The surface this binder covers is a patch of helices and adjoining loops on a PTS EIIB type-3 domain-containing protein from Bacillota. It mixes nonpolar side chains, including methionine, proline and phenylalanine, with a helical glycine and with polar and charged residues such as threonine, glutamine and arginine.

Target sequence: MLVYICCSGGATSSLFCSKIGQASDEKVLVEHIFIVLQDLEHLMESYDMILAYGPAELLNDRQVEKYHLDKIITSVWIAPQVRYLKETIFKAMMPYNIPVHLVDMRAFGTMNGKKALDDIKASL

The starting design is a 65-residue minibinder: NMVGLTEDEKPTYMFIQESLQFLREAPDPEDKQDLIEVIQELIAASDNPAFIKELNIALAAAKAI

Computed backbone of the complex, before any changes:
């Protein structure tokens, strides 16, 4: 399955996503969404979970249709830096039945990958 | 100011600055308290004087909002 971590430009969230992957006992890939999309079928077969990170600008009708994100994304998790986009992203994802969540601010700020992983798993 | 910060500290510094800007534009008591607690935890965990200096500046700024 693929979980999308929505952030502002991707760079600050890559360290956080790595902390989530390190907290898991399962086979987890942490990678930028556009790298994942280049080899999606193979990667989806190879890993128990893909934590893909990238920009909020991916989450709209045009990009969902272009990349078939409605068949790919299990859930969206919004990093605290872009939490002001929550309503916009929620409305954009609602027609596709993709749940949208906020990353816990304290987990993100302190790089607590285990808390974030537990929250993701609880939402499944 | 990122002078003296490690590569692991720079993303956290940017997160804190962005969070402060968001609070200035849309104040919220719960977000304010969460940010204060994050900064305090980082101060307690850090052994880098340059980072501690910037975190104390950010803490004072957060409390002032």
């Amino acid at each position: 399955m693929l979980v999308y971590i929505c952030c502002s430009g991707g760079a600050t969230s890559s360290l956080f996503c790595s902390k989530i992957g390190q907290a898991s006992d399962e086979k987890v890939l942490v990678e930028h969404i556009f790298i994942v999309l280049q080899d999606l079928e193979h990667l989806m077969e190879s890993y128990d979970m893909i934590l893909a990170y990238g920009p909020a600008e991916l989450l709209n009708d045009r990009q969902v249709e272009k990349y078939h994100l409605d068949k790919i994304i299990t859930s969206v998790w919004i990093a605290p830096q872009v939490r002001y986009l929550k309503e916009t992203i929620f409305k954009a994802m609602m027609p596709y039945n993709i749940p949208v969540h906020l990353v816990d601010m304290r987990a993100f700020g302190t790089m607590n990958g285990k808390k974030a992983l537990d929250d993701i798993k609880a939402s499944l | 100011n990122m002078v003296g910060l490690t590569e692991d500290e720079k993303p956290t510094y940017m997160f804190i600055q962005e969070s402060l800007q968001f609070l200035r534009e849309a104040p919220d008591p719960e977000d304010k308290q969460d940010l204060i607690e994050v900064i305090q935890e980082l101060i307690a965990a850090s052994d880098n004087p340059a980072f501690i200096k910037e975190l104390n500046i950010a803490l004072a700024a957060a409390k002032a909002i």

All structures and binding outcomes described here come from computational prediction, and none has been measured. Each variant is made from the incumbent, the best design up to that point, and compared with it. Mutations are always in the binder, and target residues are identified as such.

## Variant 1: Phe15Leu, Glu41Trp

Phe15Leu trims an aromatic side chain on helix 1, and Glu41Trp replaces an acid on helix 2 with a bulky ring. The starting design has no reliable pose, so the original contacts are unknown. The pair is predicted to be deleterious. The variant cannot be placed reliably either, which leaves the loss unexplained.

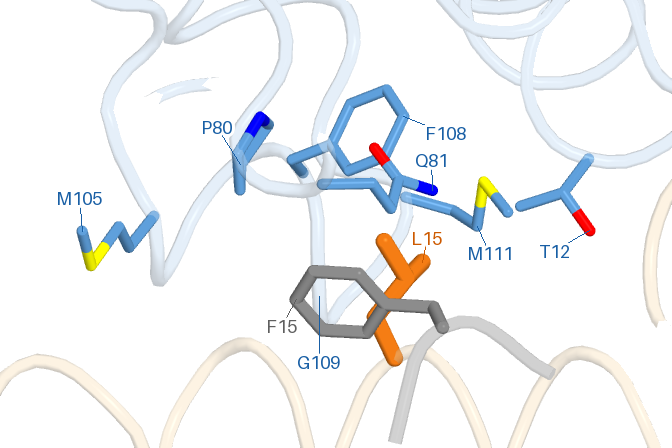
Phe15Leu, with the old side chain in gray, the new one in orange and target residues, including Pro80, Met105 and Phe108, in blue. The close-ups each come from a single predicted structure, whose polar contacts are dashed; some don't hold up in repeat predictions, and the text doesn't count them.

## Variant 2: Phe15Tyr

Phe15Tyr adds a hydroxyl to the same helix 1 ring, whose partners are still undefined. This variant underperforms the starting design in silico. A polar tip may be unwelcome here, but there is no dependable pose to check that against.

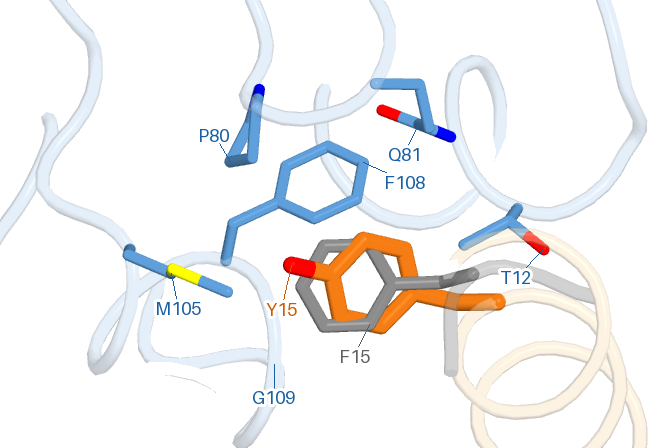
Phe15Tyr beside target Pro80, Gln81, Met105 and Phe108.

## Variant 3: Phe15Pro, Leu35Val

Phe15Pro on helix 1 comes with Leu35Val on helix 2, neither at a position with established contacts. Together they are expected to reduce affinity. The placement remains uncertain, though helix stability is a possible cause: proline lacks a backbone amide hydrogen, and valine suits helices less well than leucine.

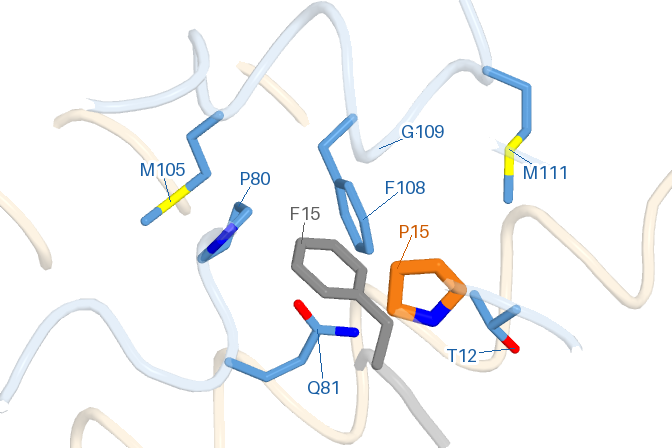
Phe15Pro near target Pro80, Gln81, Phe108 and Gly109.

## Variant 4: Val38Phe

Val38Phe exchanges a small branched side chain on helix 2, with no assignable contacts, for an aromatic ring. The result is a far better predicted binder and becomes the incumbent. The complex now has a well-defined pose, with Phe38 lying against target Met105, Arg106, Gly109 and Thr110. Glycine leaves a hollow on a helix surface, and the ring probably covers it in a way valine cannot.

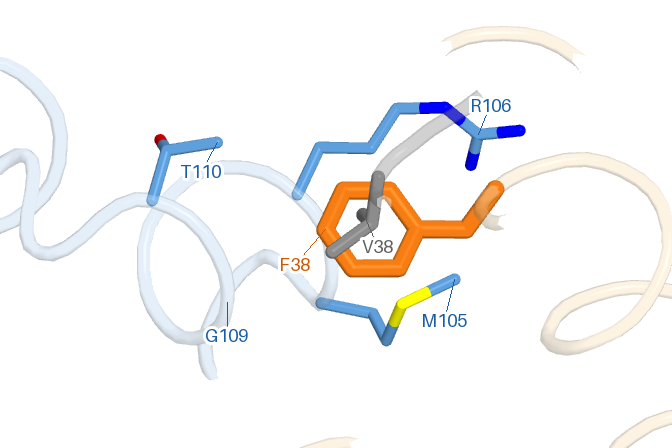
Val38Phe with target Met105, Arg106, Gly109 and Thr110.

## Variant 5: Thr12Phe

Thr12Phe enlarges a helix 1 residue that rests on target Gly109 and hydrogen bonds to its backbone. The mutation is predicted to be strongly deleterious, and the binder no longer settles into a credible position. Phenylalanine cannot supply the hydrogen bond and is probably too large for so close an approach to the target's main chain.

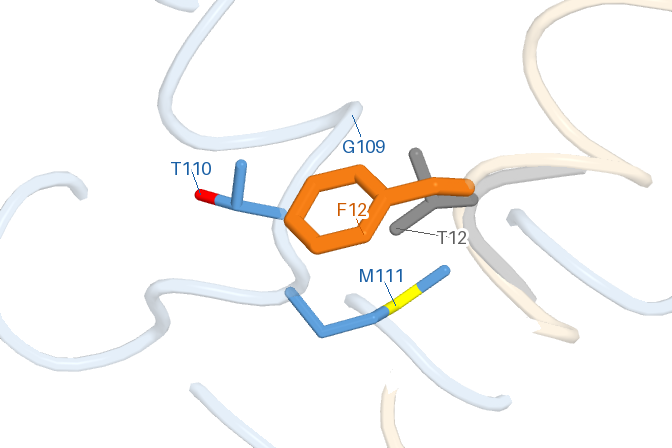
Thr12Phe, with the variant overlaid on the earlier design's pose, near target Gly109, Thr110 and Met111.

## Variant 6: Asp31Leu

Asp31Leu removes a helix 2 carboxylate that lies against target Arg83 and forms a salt bridge with it. The change is predicted to be neutral and is not kept. Leu31 still contacts the arginine, while binder Glu30 takes over the salt bridge, which may explain why the charge is dispensable.

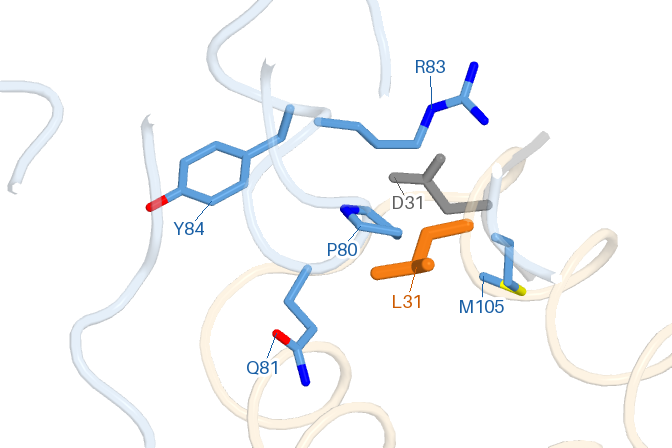
Asp31Leu with target Arg83 and nearby Pro80, Tyr84 and Met105.

## Variant 7: Phe38Glu

Phe38Glu puts an acid in place of the helix 2 ring covering target Met105, Arg106, Gly109 and Thr110. It is expected to reduce affinity sharply, and no trustworthy pose remains. Despite the nearby arginine, this site seems to need a broad nonpolar face, and a carboxylate would be costly to remove from water.

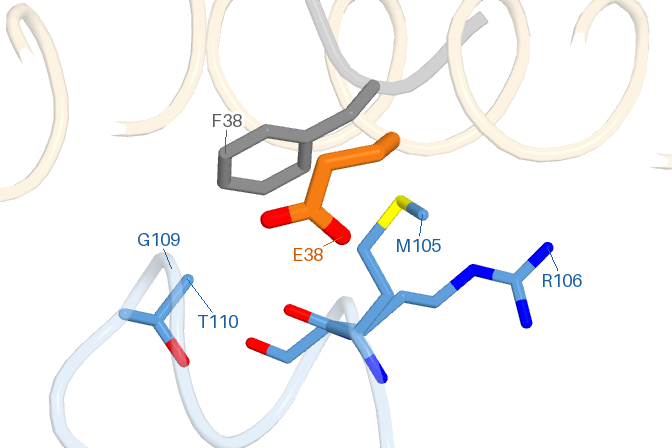
Phe38Glu beside target Met105, Arg106, Gly109 and Thr110.

## Variant 8: Phe15Gln, Glu18Asp, Ser19Ala, Leu35Val

Helix 1 receives Phe15Gln, Glu18Asp and Ser19Ala, and helix 2 receives Leu35Val. In the incumbent, Phe15 nestles among target Pro80, Gln81, Met105, Phe108 and Gly109, and Glu18 hydrogen bonds to target Thr12 and Gln81. Ser19 and Leu35 only graze target Gln81 and Met105, respectively.

The combination is a much poorer predicted binder, with no defined placement. Putting polar glutamine into the largely nonpolar site of Phe15 is a plausible cause, but its effect cannot be separated from the others.

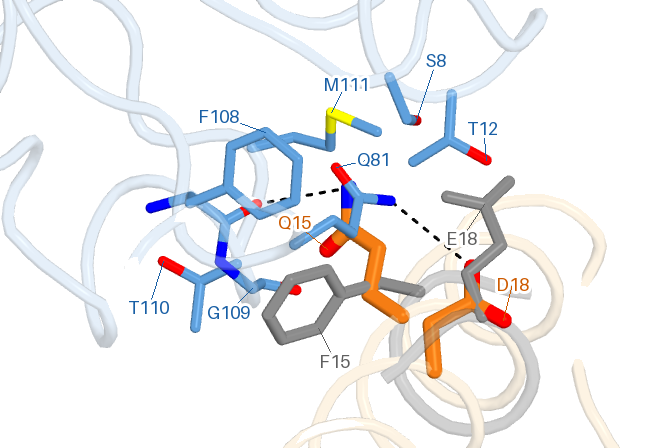
Phe15Gln and Glu18Asp near target Thr12, Gln81, Phe108 and Gly109.

## Variant 9: Glu18Lys, Asp31Thr

Glu18Lys reverses the charge of the helix 1 residue bonded to target Thr12 and Gln81, while Asp31Thr removes the helix 2 acid paired with target Arg83. In silico the variant performs about as well as the incumbent, which stays.

Lys18 leans on target Gln81, and Thr31 makes only glancing contact with target Pro80, Arg83 and Met105. New interactions elsewhere may compensate: binder Asp28 meets target Tyr84, and binder Glu30 and Asp34 form salt bridges with target Arg83 and Arg106, respectively.

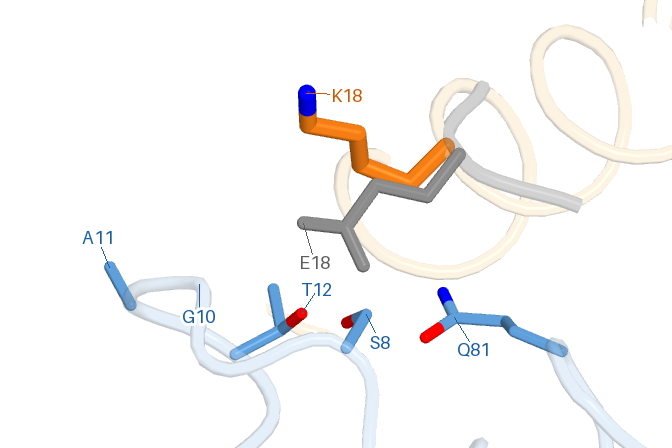
Glu18Lys with target Ala11, Thr12 and Gln81.

## Variant 10: Glu18Asp, Glu37Trp

Glu18Asp shortens the side chain that reaches target Thr12 and Gln81, and Glu37Trp replaces a helix 2 salt bridge partner of target Arg106. This pair underperforms by a wide margin in silico. Both new residues merely brush those partners. Aspartate is probably too short for the hydrogen bonds, and tryptophan has no charge to offer the arginine. Unlike in variant 9, no new contacts offset the losses, though the share of each mutation is unknown.

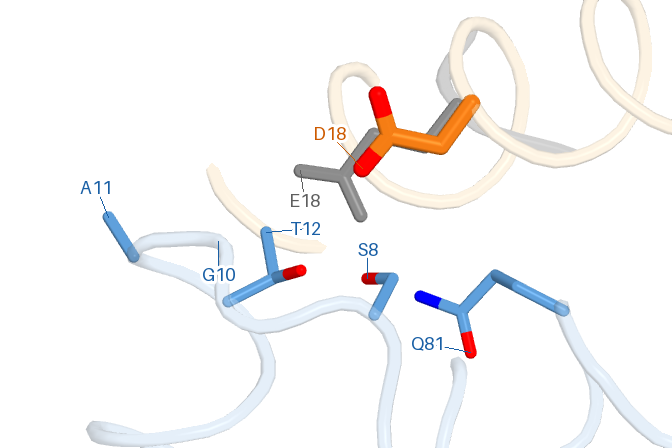
Glu18Asp near target Ser8, Thr12 and Gln81.

## Variant 11: Phe15Tyr, Glu18Val, Glu37Gln, Glu41Gln

On helix 1, Phe15Tyr alters the ring seated by target Pro80 and Phe108, and Glu18Val replaces the hydrogen bond partner of target Thr12 and Gln81. On helix 2, Glu37Gln and Glu41Gln neutralize acids that pair with target Arg106. The set is predicted to be highly deleterious, and the pose becomes uncertain. The combined loss of polar interactions could be responsible, as could the tyrosine, which was unfavorable alone in variant 2.

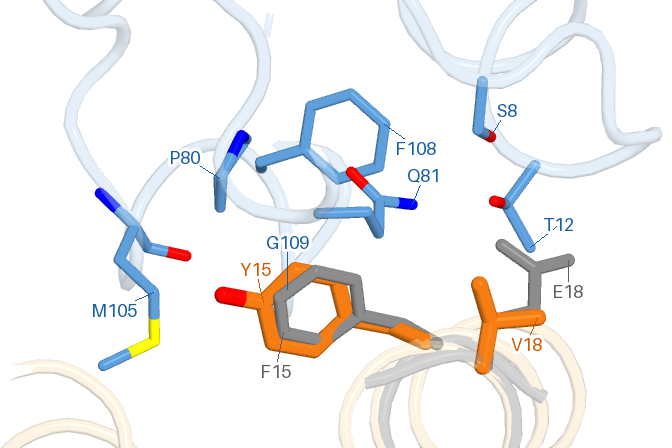
Phe15Tyr and Glu18Val, with the variant overlaid on the earlier design's pose, near target Thr12, Pro80, Gln81 and Phe108.

## Variant 12: Glu41Gln

Glu41Gln alone converts a helix 2 acid, salt-bridged to target Arg106, into its amide. It is expected to reduce affinity greatly. Gln41 hardly reaches the arginine. Because the two side chains are nearly the same size, the negative charge is most likely what matters here.

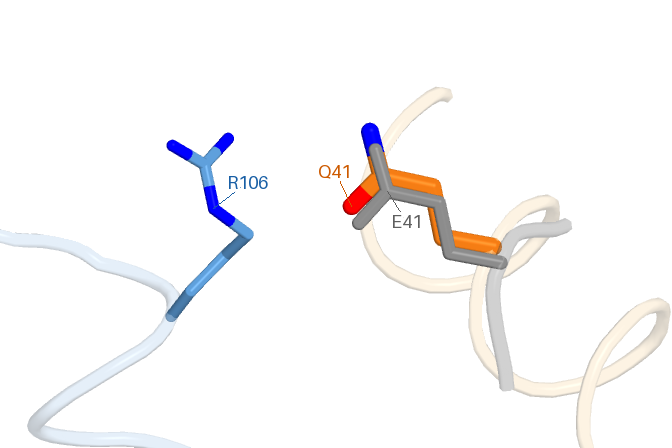
Glu41Gln beside target Arg106.

## Variant 13: Asp8Glu, Phe22Ser

Asp8Glu lengthens a loop residue with no persistent target contact, and Phe22Ser removes a helix 1 ring that rests on target Ser8 and Gln81. The variant outperforms the incumbent in silico, so both mutations are carried forward with Val38Phe.

Ser22 stays against target Gln81 and hydrogen bonds to its backbone. Binder Glu18 gains contact with target Gly10 and hydrogen bonds to the backbone of target Ala11 and Thr12. The smaller residue may let helix 1 sit more snugly. Glu8 still has no lasting partner, but a contribution from it cannot be excluded.

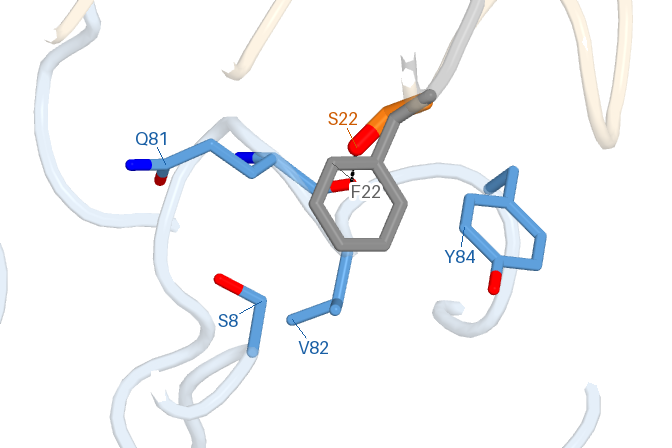
Phe22Ser with target Ser8, Gln81, Val82 and Tyr84.

## Variant 14: Met14Ser, Asp31Arg, Glu37Trp, Phe38Ser

Met14Ser changes a helix 1 residue that skims target Ala11 and Thr12. On helix 2, Asp31Arg reverses the charge facing target Arg83, Glu37Trp replaces an acid now only lightly touching target Arg106, and Phe38Ser removes the ring over target Gly109 and its neighbors. A far poorer predicted binder results.

The binder adopts a different pose. Trp37 lies on target Cys7, Ser8, Gly9, His32, Tyr53 and Gly54, and Arg31 pairs with target Glu57. Ser38 hydrogen bonds to target His32 and contacts target Phe34, while Ser14 grazes target Lys66. These contacts probably reflect the loss of the original interface, to which the missing ring and charge repulsion could both contribute.

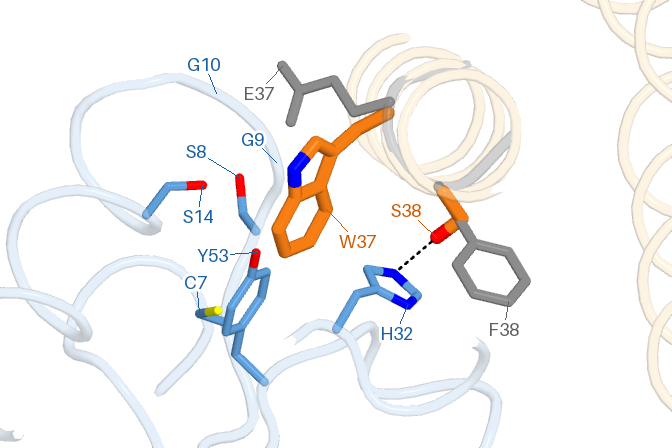
Glu37Trp and Phe38Ser, with the old binder overlaid on the new pose, near target Cys7, Ser8, His32 and Tyr53.

## Variant 15: Pro11Ala, Ser22His, Asp31Thr, Phe38Leu

In helix 1, Pro11Ala changes a residue lying on target Leu15 and Met111, and Ser22His replaces the serine bonded to target Gln81. In helix 2, Asp31Thr removes an acid paired with target Arg83, and Phe38Leu shrinks the side chain spanning target Met105, Arg106, Gly109 and Thr110. Together they are predicted to be severely deleterious.

Leu38 reaches only target Arg106 and Gly109, and Ala11 shifts to target Thr12, making a backbone hydrogen bond. His22 keeps the bond to target Gln81 and meets target Tyr84, while Thr31 hydrogen bonds to target Arg83. Binder Thr12 loses its packing against target Gly109, and binder Glu18 loses its hold on target Gly10 and Ala11. New salt bridges from Glu8 to target Lys19 and from Glu37 to target Arg106 apparently cannot make up for the poorer packing.

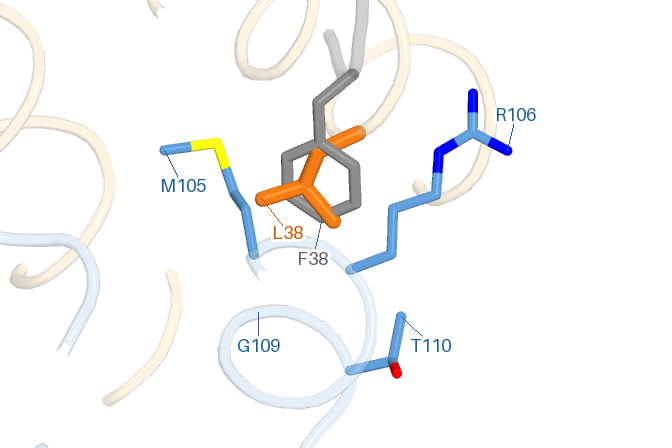
Phe38Leu with target Met105, Arg106, Gly109 and Thr110.

## Variant 16: Thr12Leu, Phe38Glu

Thr12Leu and Phe38Glu alter residues that converge on target Gly109, the threonine bonding to its backbone and the ring covering it. The variant underperforms heavily in silico and cannot be positioned with confidence. Phe38Glu alone had a similar effect in variant 7, so little can be concluded about the leucine.

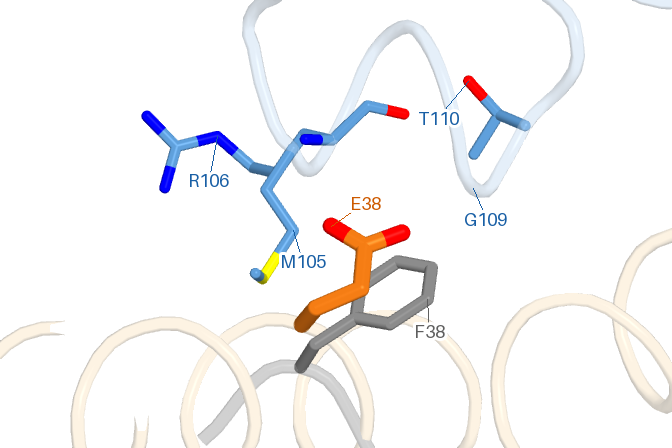
Phe38Glu near target Met105, Arg106, Gly109 and Thr110.

## Variant 17: Val3Glu, Ser19Met, Asp34Glu, Leu35Tyr

Val3Glu changes a loop residue without a stable target contact, and Ser19Met enlarges a helix 1 residue that grazes target Gln81. On helix 2, Asp34Glu extends an acid that pairs with target Arg83 and rests on target Met105, while Leu35Tyr replaces a residue at the edge of that methionine. The set is expected to enhance affinity and gives the new incumbent.

Met19 fits against target Pro80 and Met105, and Tyr35 also meets that methionine, although Phe38 loses contact with it. Glu34 keeps the old contacts and adds a salt bridge to target Arg106, despite approaching the like-charged target Asp104. Binder Glu37 also pairs with that arginine, while Glu3 finds no steady partner. Fuller nonpolar packing and better charge pairing probably both help, but no mutation is tested alone.

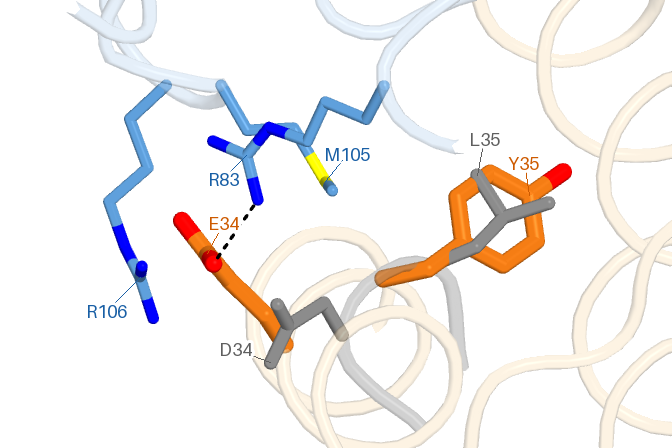
Asp34Glu and Leu35Tyr with target Arg83, Met105 and Arg106.

## The final design

Variant 17 is the best design overall: NMEGLTEEEKPTYMFIQEMLQSLREAPDPEDKQEYIEFIQELIAASDNPAFIKELNIALAAAKAI

It carries Val3Glu, Asp8Glu, Ser19Met, Phe22Ser, Asp34Glu, Leu35Tyr and Val38Phe. It is a far better predicted binder than the starting design, and its interface is modelled with confidence.

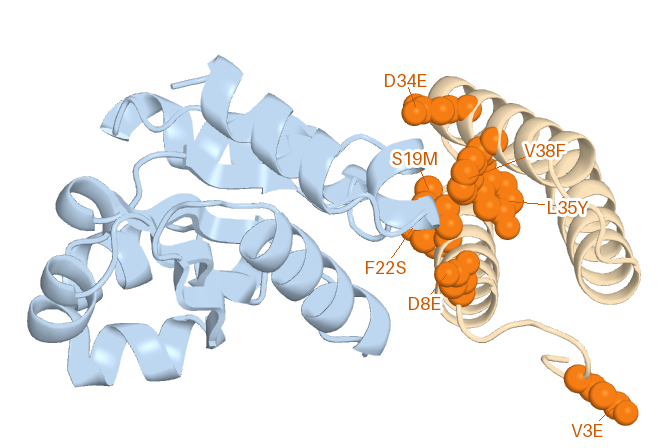
The final complex, with the target in pale blue, the binder in pale orange and side chains that differ from the start as orange spheres.

## What this target wants from a binder

The predictions favor close packing around target Gly109 and the nonpolar surface by target Pro80, Met105 and Phe108. Binder Phe38 has the clearest support, since valine and glutamate each fare far worse there. Beside it, the predictions favor a small hydrogen bonding threonine at position 12 and phenylalanine at 15. Binder Pro11, Met19 and Tyr35 extend the packing, although they were only examined in combinations.

Around this core, the predictions favor acids facing the target's arginines. Binder Glu41 appears to need its charge for target Arg106, with Glu34 and Glu37 joining the same network. Position 31 is more tolerant, apparently because a neighboring acid can take over at target Arg83. Near target Thr12 and Gln81, the best design uses a long polar Glu18 and a small Ser22 for hydrogen bonds, though lysine at 18 is tolerated in one combination.

The changes to avoid, according to the predictions, are a bulky ring at 12, a small or charged residue at 38, replacement of Phe15 and loss of the charge at 41.